The binder covered a largely helical surface of an XRE family transcriptional regulator from Sphaerobacter. One part of this surface was rich in arginine and included a short loop, while the other displayed aromatic side chains among charged ones. Every structure and every effect on binding described here was a computational prediction, and none was measured.

Target sequence: MGERGESYREAVGATIRGLRLTRGWSLRDLSQASGISVPYLSEIERGRKDPSGAVLAQLAEALDLSLGALLCEIGRAIDASYTPDGAMSARQELRAALEGLPEEDVAEVARFARYLRWRREQDSG

Starting binder sequence: SKKLLKGFTEEEALDQLEFMKRFLKRMDELDERFDKLKKKIKEDDEDSEDDLKDIDEMQEEARKFKKEYEADFKKFAKAILQ

Structure prediction before any mutation:
């Protein structure tokens, strides 16, 4: 019970922090967008507080995500830390990440894969 | 009469070169965004140490990759011109 609760809070905190930093936001920015105080956000991000569903909904809205999308991201973080045999394979993660992307973005991913393949050929050959 | 890069047609090689140029520019922009984010966090947040440390680490990793990528870009570009 306690270990599962701590793992969950850590996953929630890490997910929120990652989304915030990716947007280029300070805690102050997230506080202003969500209406949640900076001290409380800091505790949530550090895994010290278990935010209610209402608080999660406020955070999702501030981060321009549906609550479902936020919960999905939290679930991925939980699965990565909890699964005994490790996380979803890199290929499975890539497949999931590509879902819903425009074809032009998928093409950019393919071009990066071609670069990595070329680079590997340079090292071996 | 031109030598193709291993695994690329001429058209594919040119497309790949343009991609590599765009990606390099995006990495420069990312580095600037890291600098701006650090400044913003320092100005906004009283307890910023953990964020700044994490951002510094991410920025250093990105810079290391960029250095390797620039070398790869130059090698790739040179191979196309020959």

The binder was an 82-residue miniprotein with two main helices. The early part of the first helix and the late part of the second met the target between Glu108 and Arg119. The region around the connecting loop met target Arg17 to Asp29, along with Arg46. Each mutant was made from, and compared with, the best design so far, called the baseline.

The replacement Y69F, in the binder's second helix, ranked better than the starting design. Both the old tyrosine and the new phenylalanine lay against target Tyr115, so the contacts alone did not explain the gain. The site may have preferred a ring without a hydroxyl, which is costly to bury unless it finds a hydrogen-bond partner. This mutant became the baseline.

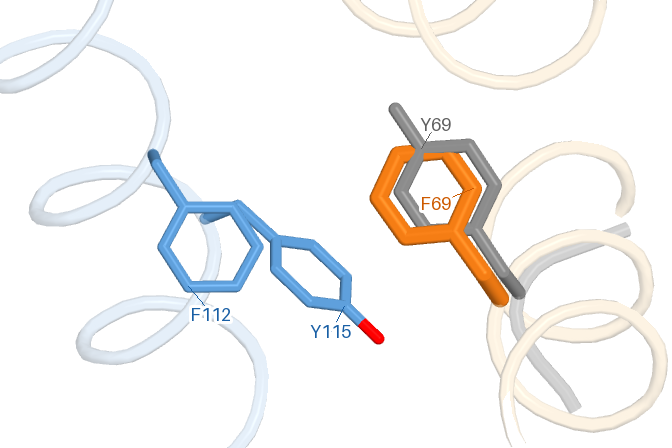
Y69F beside target Phe112 and Tyr115, with the old side chain in gray, the new one in orange and target residues in blue. Dashes in these pictures mark polar contacts in a single prediction; the text counts only contacts that most of the models share.

A mutant combining L4G, D54A and F69A ranked worse. Binder Leu4, in the N-terminal loop, had made a backbone hydrogen bond to target Trp118 that glycine did not keep. Ala54, in the second helix, gave up the aspartate's salt bridge to target Arg17, and Ala69 only grazed target Tyr115. Any of these losses could have contributed.

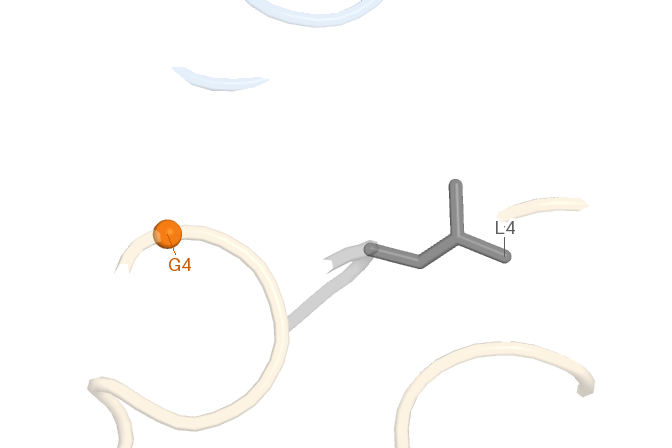
L4G, with the old binder laid onto the new pose and no target residue near enough to draw.

With L4G, F19T and D54A, the design was expected to be a weaker binder. The contacts from positions 4 and 54 to target Trp118 and Arg17 were again lost. In the first helix, Phe19 had spread across target Glu108, Arg111 and Phe112. Threonine hydrogen-bonded to the two charged residues but no longer reached Phe112, and binder Asp15 lost its salt bridge to Arg111. The new polar contacts apparently did not repay the combined losses.

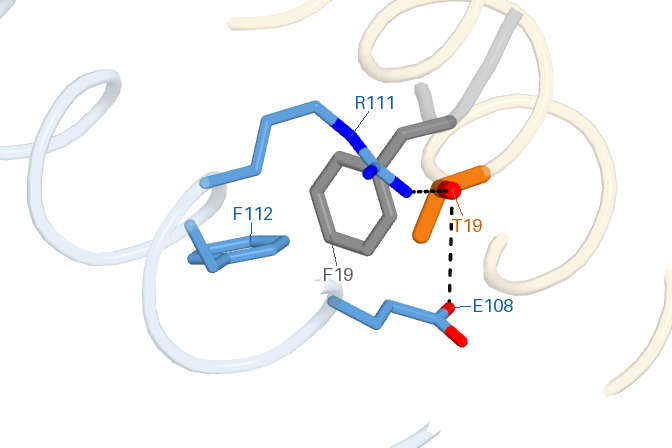
F19T with target Glu108, Arg111 and Phe112.

The combination of L4G, Q16V and I41L ranked far worse. This time Gly4 retained the backbone bond to target Trp118. Val16, in the first helix, still touched target Arg114 but could not reproduce the glutamine's hydrogen bond to the backbone of Arg111. Leu41, near that helix's end, stayed against target Ser26 as isoleucine had, yet nearby binder Asp44 lost its packing on Ser26 and Arg28. Binder Phe23 also left target Phe112, suggesting a poorer fit at both ends of the interface.

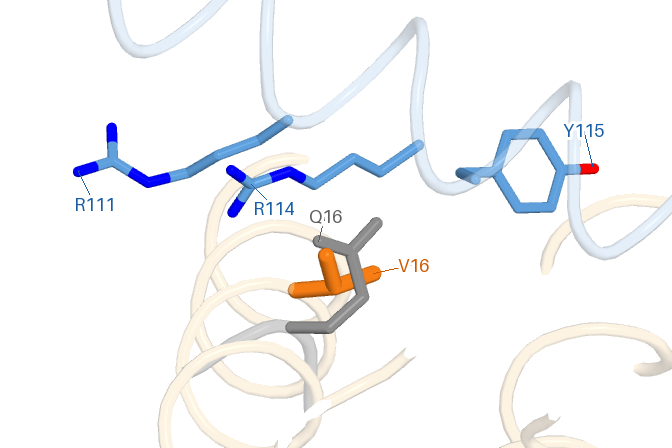
Q16V with target Arg111, Arg114 and Tyr115.

Three replacements in the second helix, D54E, F65Y and F69L, gave a mutant that ranked worse. Glu54 preserved the salt bridge to target Arg17, though its packing moved to Leu21, and Leu69 remained against target Tyr115. The clearest loss was at position 65, where phenylalanine had rested on target Phe112 and tyrosine found no lasting contact. The extra hydroxyl may have suited this nonpolar site poorly, but it was not tested alone.

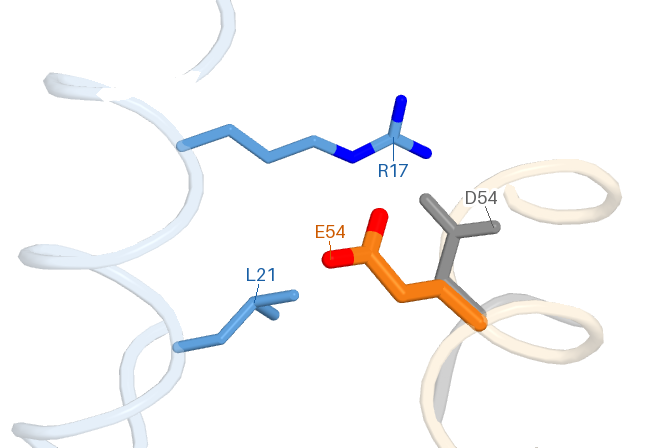
D54E with target Arg17 and Leu21.

A much weaker binder was expected from F8N, Q16H and F69Y. Asn8, in the N-terminal loop, lost the phenylalanine's contact with target Arg114. His16 hydrogen-bonded to Arg114 instead of the backbone of Arg111, and binder Glu12 lost its packing and salt bridge with Arg114. Tyr69 touched target Phe112 and Tyr115 but undid the earlier gain. Disruption around Arg114 plausibly added to that cost.

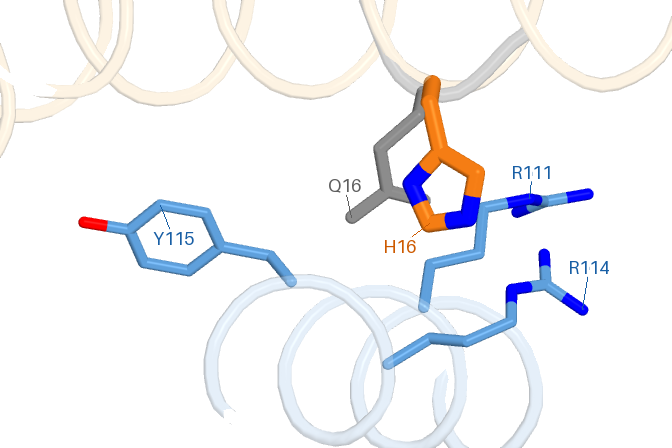
Q16H with target Arg111, Arg114 and Tyr115.

The mutant carrying M20F, R22Q and F23Y, all in the first helix, ranked worse. Phe20 and Tyr23 kept their predecessors' partners, target Tyr115 and Phe112 respectively. Gln22 shed the arginine's salt bridge to target Glu108, along with a potentially repulsive approach to Arg111. Binder Arg26 paired with Glu108 instead, so the contacts offered no clear cause for the decline.

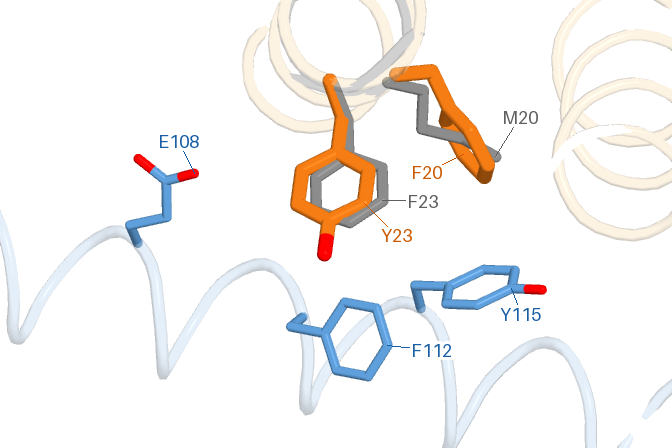
F23Y and M20F with target Glu108, Phe112 and Tyr115.

Together, F19W, D44Q and F76W were expected to weaken binding. Trp19 hydrogen-bonded to target Glu108 and extended the phenylalanine's reach to Tyr115. Gln44, at the end of the first helix, kept a hydrogen bond to target Ser26 but, being neutral, lost the salt bridge to Arg28. Trp76, in the second helix, still met target Trp118, while binder Lys75 no longer did. The lost charge or crowding by the larger rings could have been responsible.

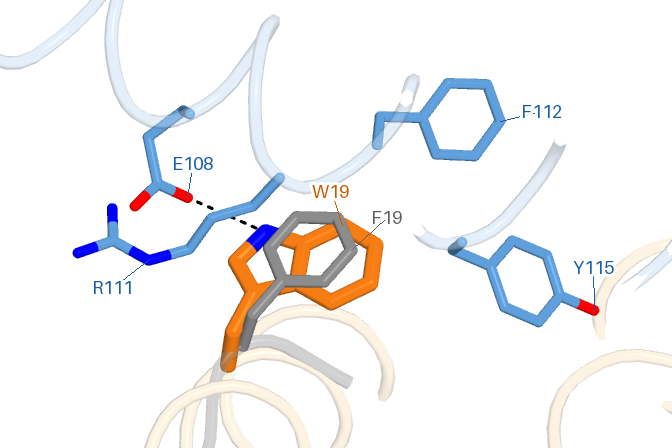
F19W with target Glu108, Arg111, Phe112 and Tyr115.

The set E11A, Q16V and D54A also ranked worse. Position 11, in the first helix, had no persistent target contact as either residue. Val16 again lacked the hydrogen bond to the backbone of target Arg111, and Ala54 lacked the salt bridge to Arg17. As in the earlier Val16 mutant, binder Phe23 lost target Phe112, hinting that the glutamine helped position this helix.

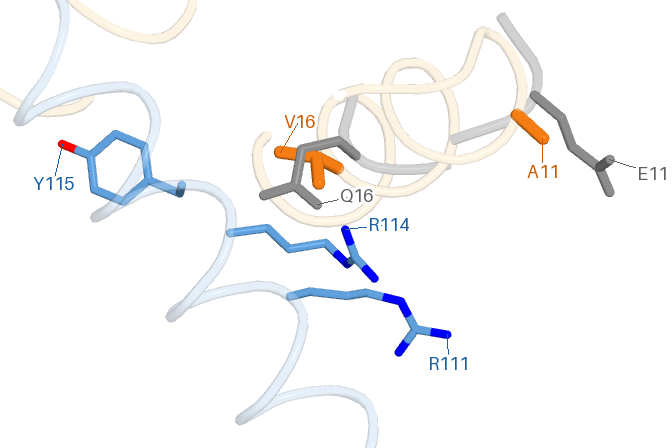
Q16V and E11A with target Arg111, Arg114 and Tyr115.

The single replacement A79Q ranked about the same as the baseline and was not kept. Alanine, near the end of the second helix, had made no stable contact, whereas glutamine lay against target Trp118 and hydrogen-bonded to Trp118 and Gln122. Such bonds at the edge of an interface may do little more than replace bonds to water.

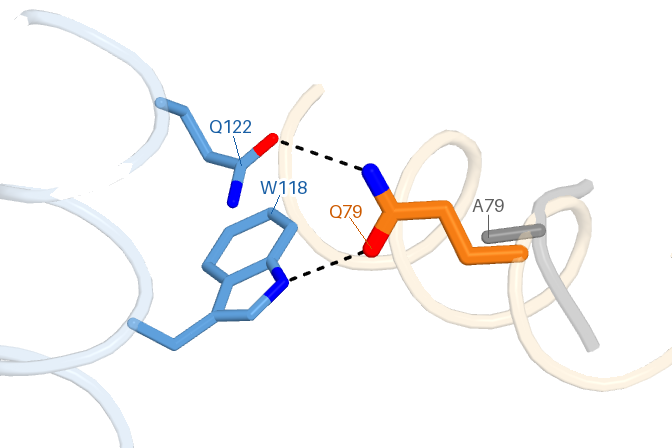
A79Q with target Trp118 and Gln122.

On its own, I41T ranked far worse. Isoleucine had packed against Ser26 in the target's short loop, but the smaller, polar threonine scarcely reached it. Binder Asp44 also lost its hydrogen bond and packing with Ser26, and a new contact there from binder Leu37 did not compensate. Ile41 thus appeared to seat the end of the helix and support its neighbor's polar interactions.

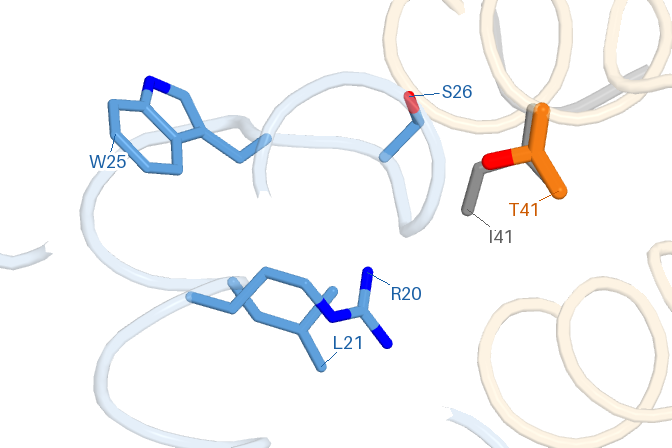
I41T with target Arg20, Leu21, Trp25 and Ser26.

A mutant with K21P, D50Y and A79Q was expected to be a stronger binder. Early in the second helix, Tyr50 kept the backbone hydrogen bond to target Arg17 and traded the aspartate's salt bridge with Arg46 for packing against both arginines, whose flat, charged groups often associate with aromatic rings. Gln79 again engaged target Trp118 and Gln122. Position 21, in the first helix, touched the target neither before nor after, although proline can bend a helix. Along that helix, binder Asp15 and Gln16 gained polar contacts with target Arg114 as Glu12 lost its salt bridge there, and binder Arg26 paired with target Glu108.

Since A79Q alone had been neutral, the gain probably involved Tyr50, Pro21 or both. All three replacements passed into the new baseline.

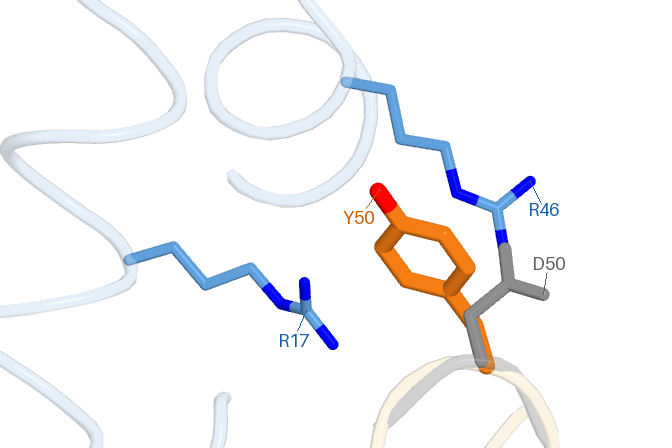
D50Y with target Arg17 and Arg46.

Combining I41V, Y50D and E68K produced a design that ranked worse. Val41, though shorter than isoleucine, still touched target Ser26. Asp50 recovered the salt bridge to target Arg46 but lost the tyrosine's packing and the backbone bond to Arg17. Lys68, in the second helix, only brushed target Tyr115 and Arg119, where glutamate had made no regular contact. The result was consistent with a useful Tyr50, without isolating it.

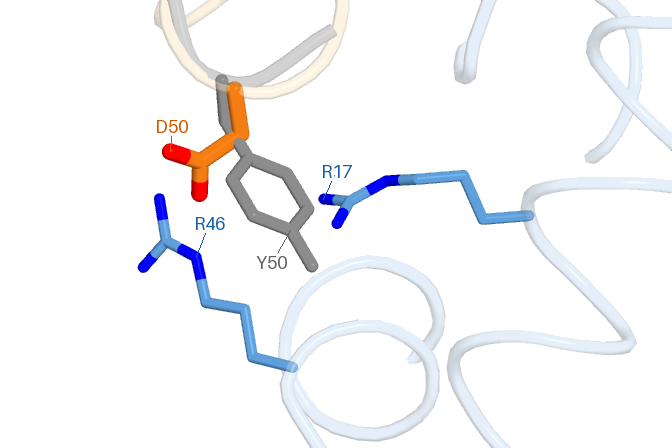
Y50D with target Arg17 and Arg46.

Introduced alone, D54A was expected to give a weaker binder. Aspartate had both packed against target Arg17 and formed a salt bridge with it, whereas alanine hardly touched it. A new hydrogen bond from binder Tyr50 to Arg17 did not make up the difference. The lost charge pair was the likely cause, and may have contributed in the earlier Ala54 mutants too.

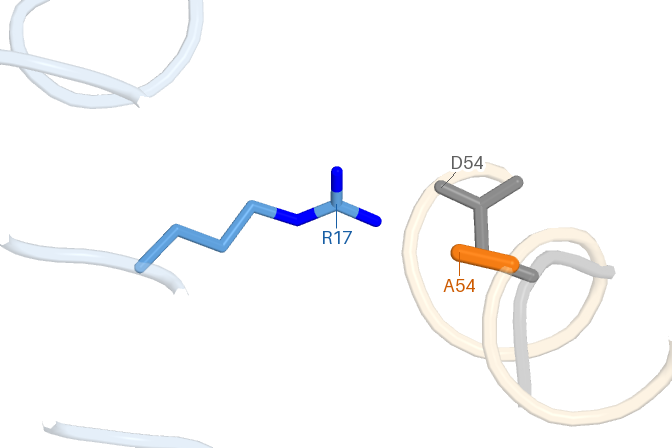
D54A with target Arg17.

The mutant bearing D44T, F76G and Q79R ranked far worse. The model could not place it reliably on the target, so its new contacts could not be read. The replacements removed the charge that paired with target Arg28, the ring that rested on Trp118 and the amide that bonded to Trp118 and Gln122. Glycine may also have destabilized the second helix.

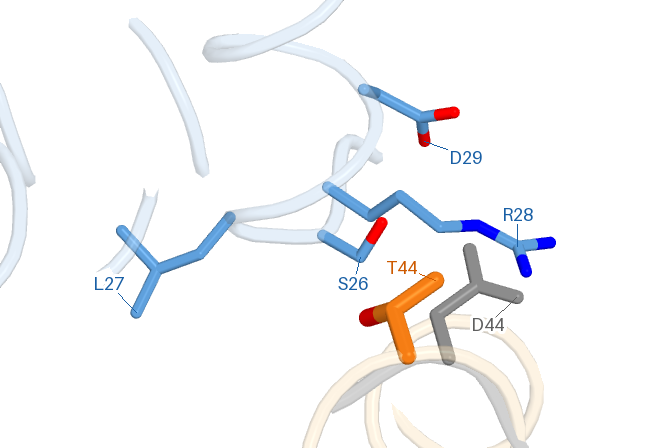
D44T, with the mutant laid onto the earlier design's pose, beside target Ser26, Leu27, Arg28 and Asp29.

By itself, F76E was expected to make a much weaker binder. The pose shifted, and the glutamate left target Trp118 to form a salt bridge with Arg119 and lie against Phe112, Tyr115 and Leu116. Binder Phe8 lost target Arg114 and Trp118, and binder Glu12 lost its packing on Arg114. The Phe76 ring had apparently helped hold this end of the binder in register, a role the new charge pair did not fill.

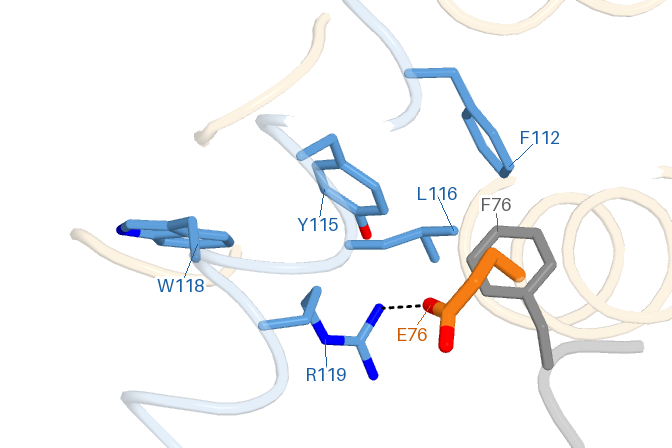
F76E with target Phe112, Tyr115, Leu116, Trp118 and Arg119.

The best design overall therefore carried K21P, D50Y, Y69F and A79Q. It ranked far better than the starting design, and its interface was predicted with confidence.

Final binder sequence: SKKLLKGFTEEEALDQLEFMPRFLKRMDELDERFDKLKKKIKEDDEDSEYDLKDIDEMQEEARKFKKEFEADFKKFAKQILQ

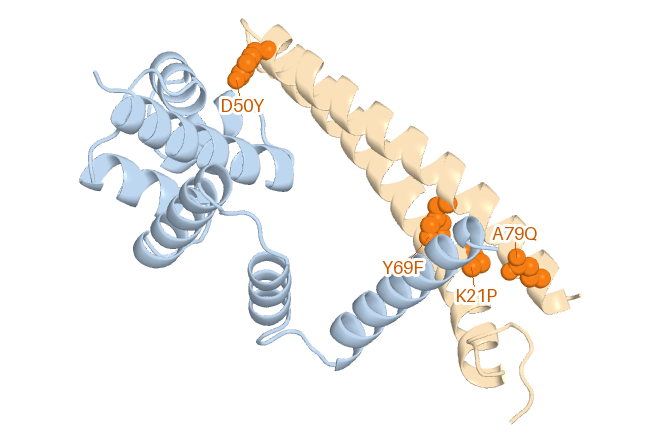
The final complex, with the target in pale blue, the binder in pale orange and the side chains that differ from the start as orange spheres.

Against the target's aromatic helix, the predictions favored nonpolar rings, most clearly binder Phe69 on Tyr115 and Phe76 on Trp118. Evidence from combined replacements also supported keeping binder Phe19 and Phe65 against target Phe112, Phe8 against Arg114, and Gln16 bonded to the backbone of Arg111.

On the arginine-rich patch, they favored the nonpolar bulk of binder Ile41 against target Ser26 and an acidic side chain at position 54 facing Arg17. Less directly, they supported binder Asp44 beside target Arg28 and Tyr50 against Arg17 and Arg46. They argued against threonine at binder position 41, alanine at 54 and a negative charge at 76. Added hydrogen bonds at the rim brought no predicted benefit alone, and the favored designs were those that kept the nonpolar anchors in place with complementary charges around them.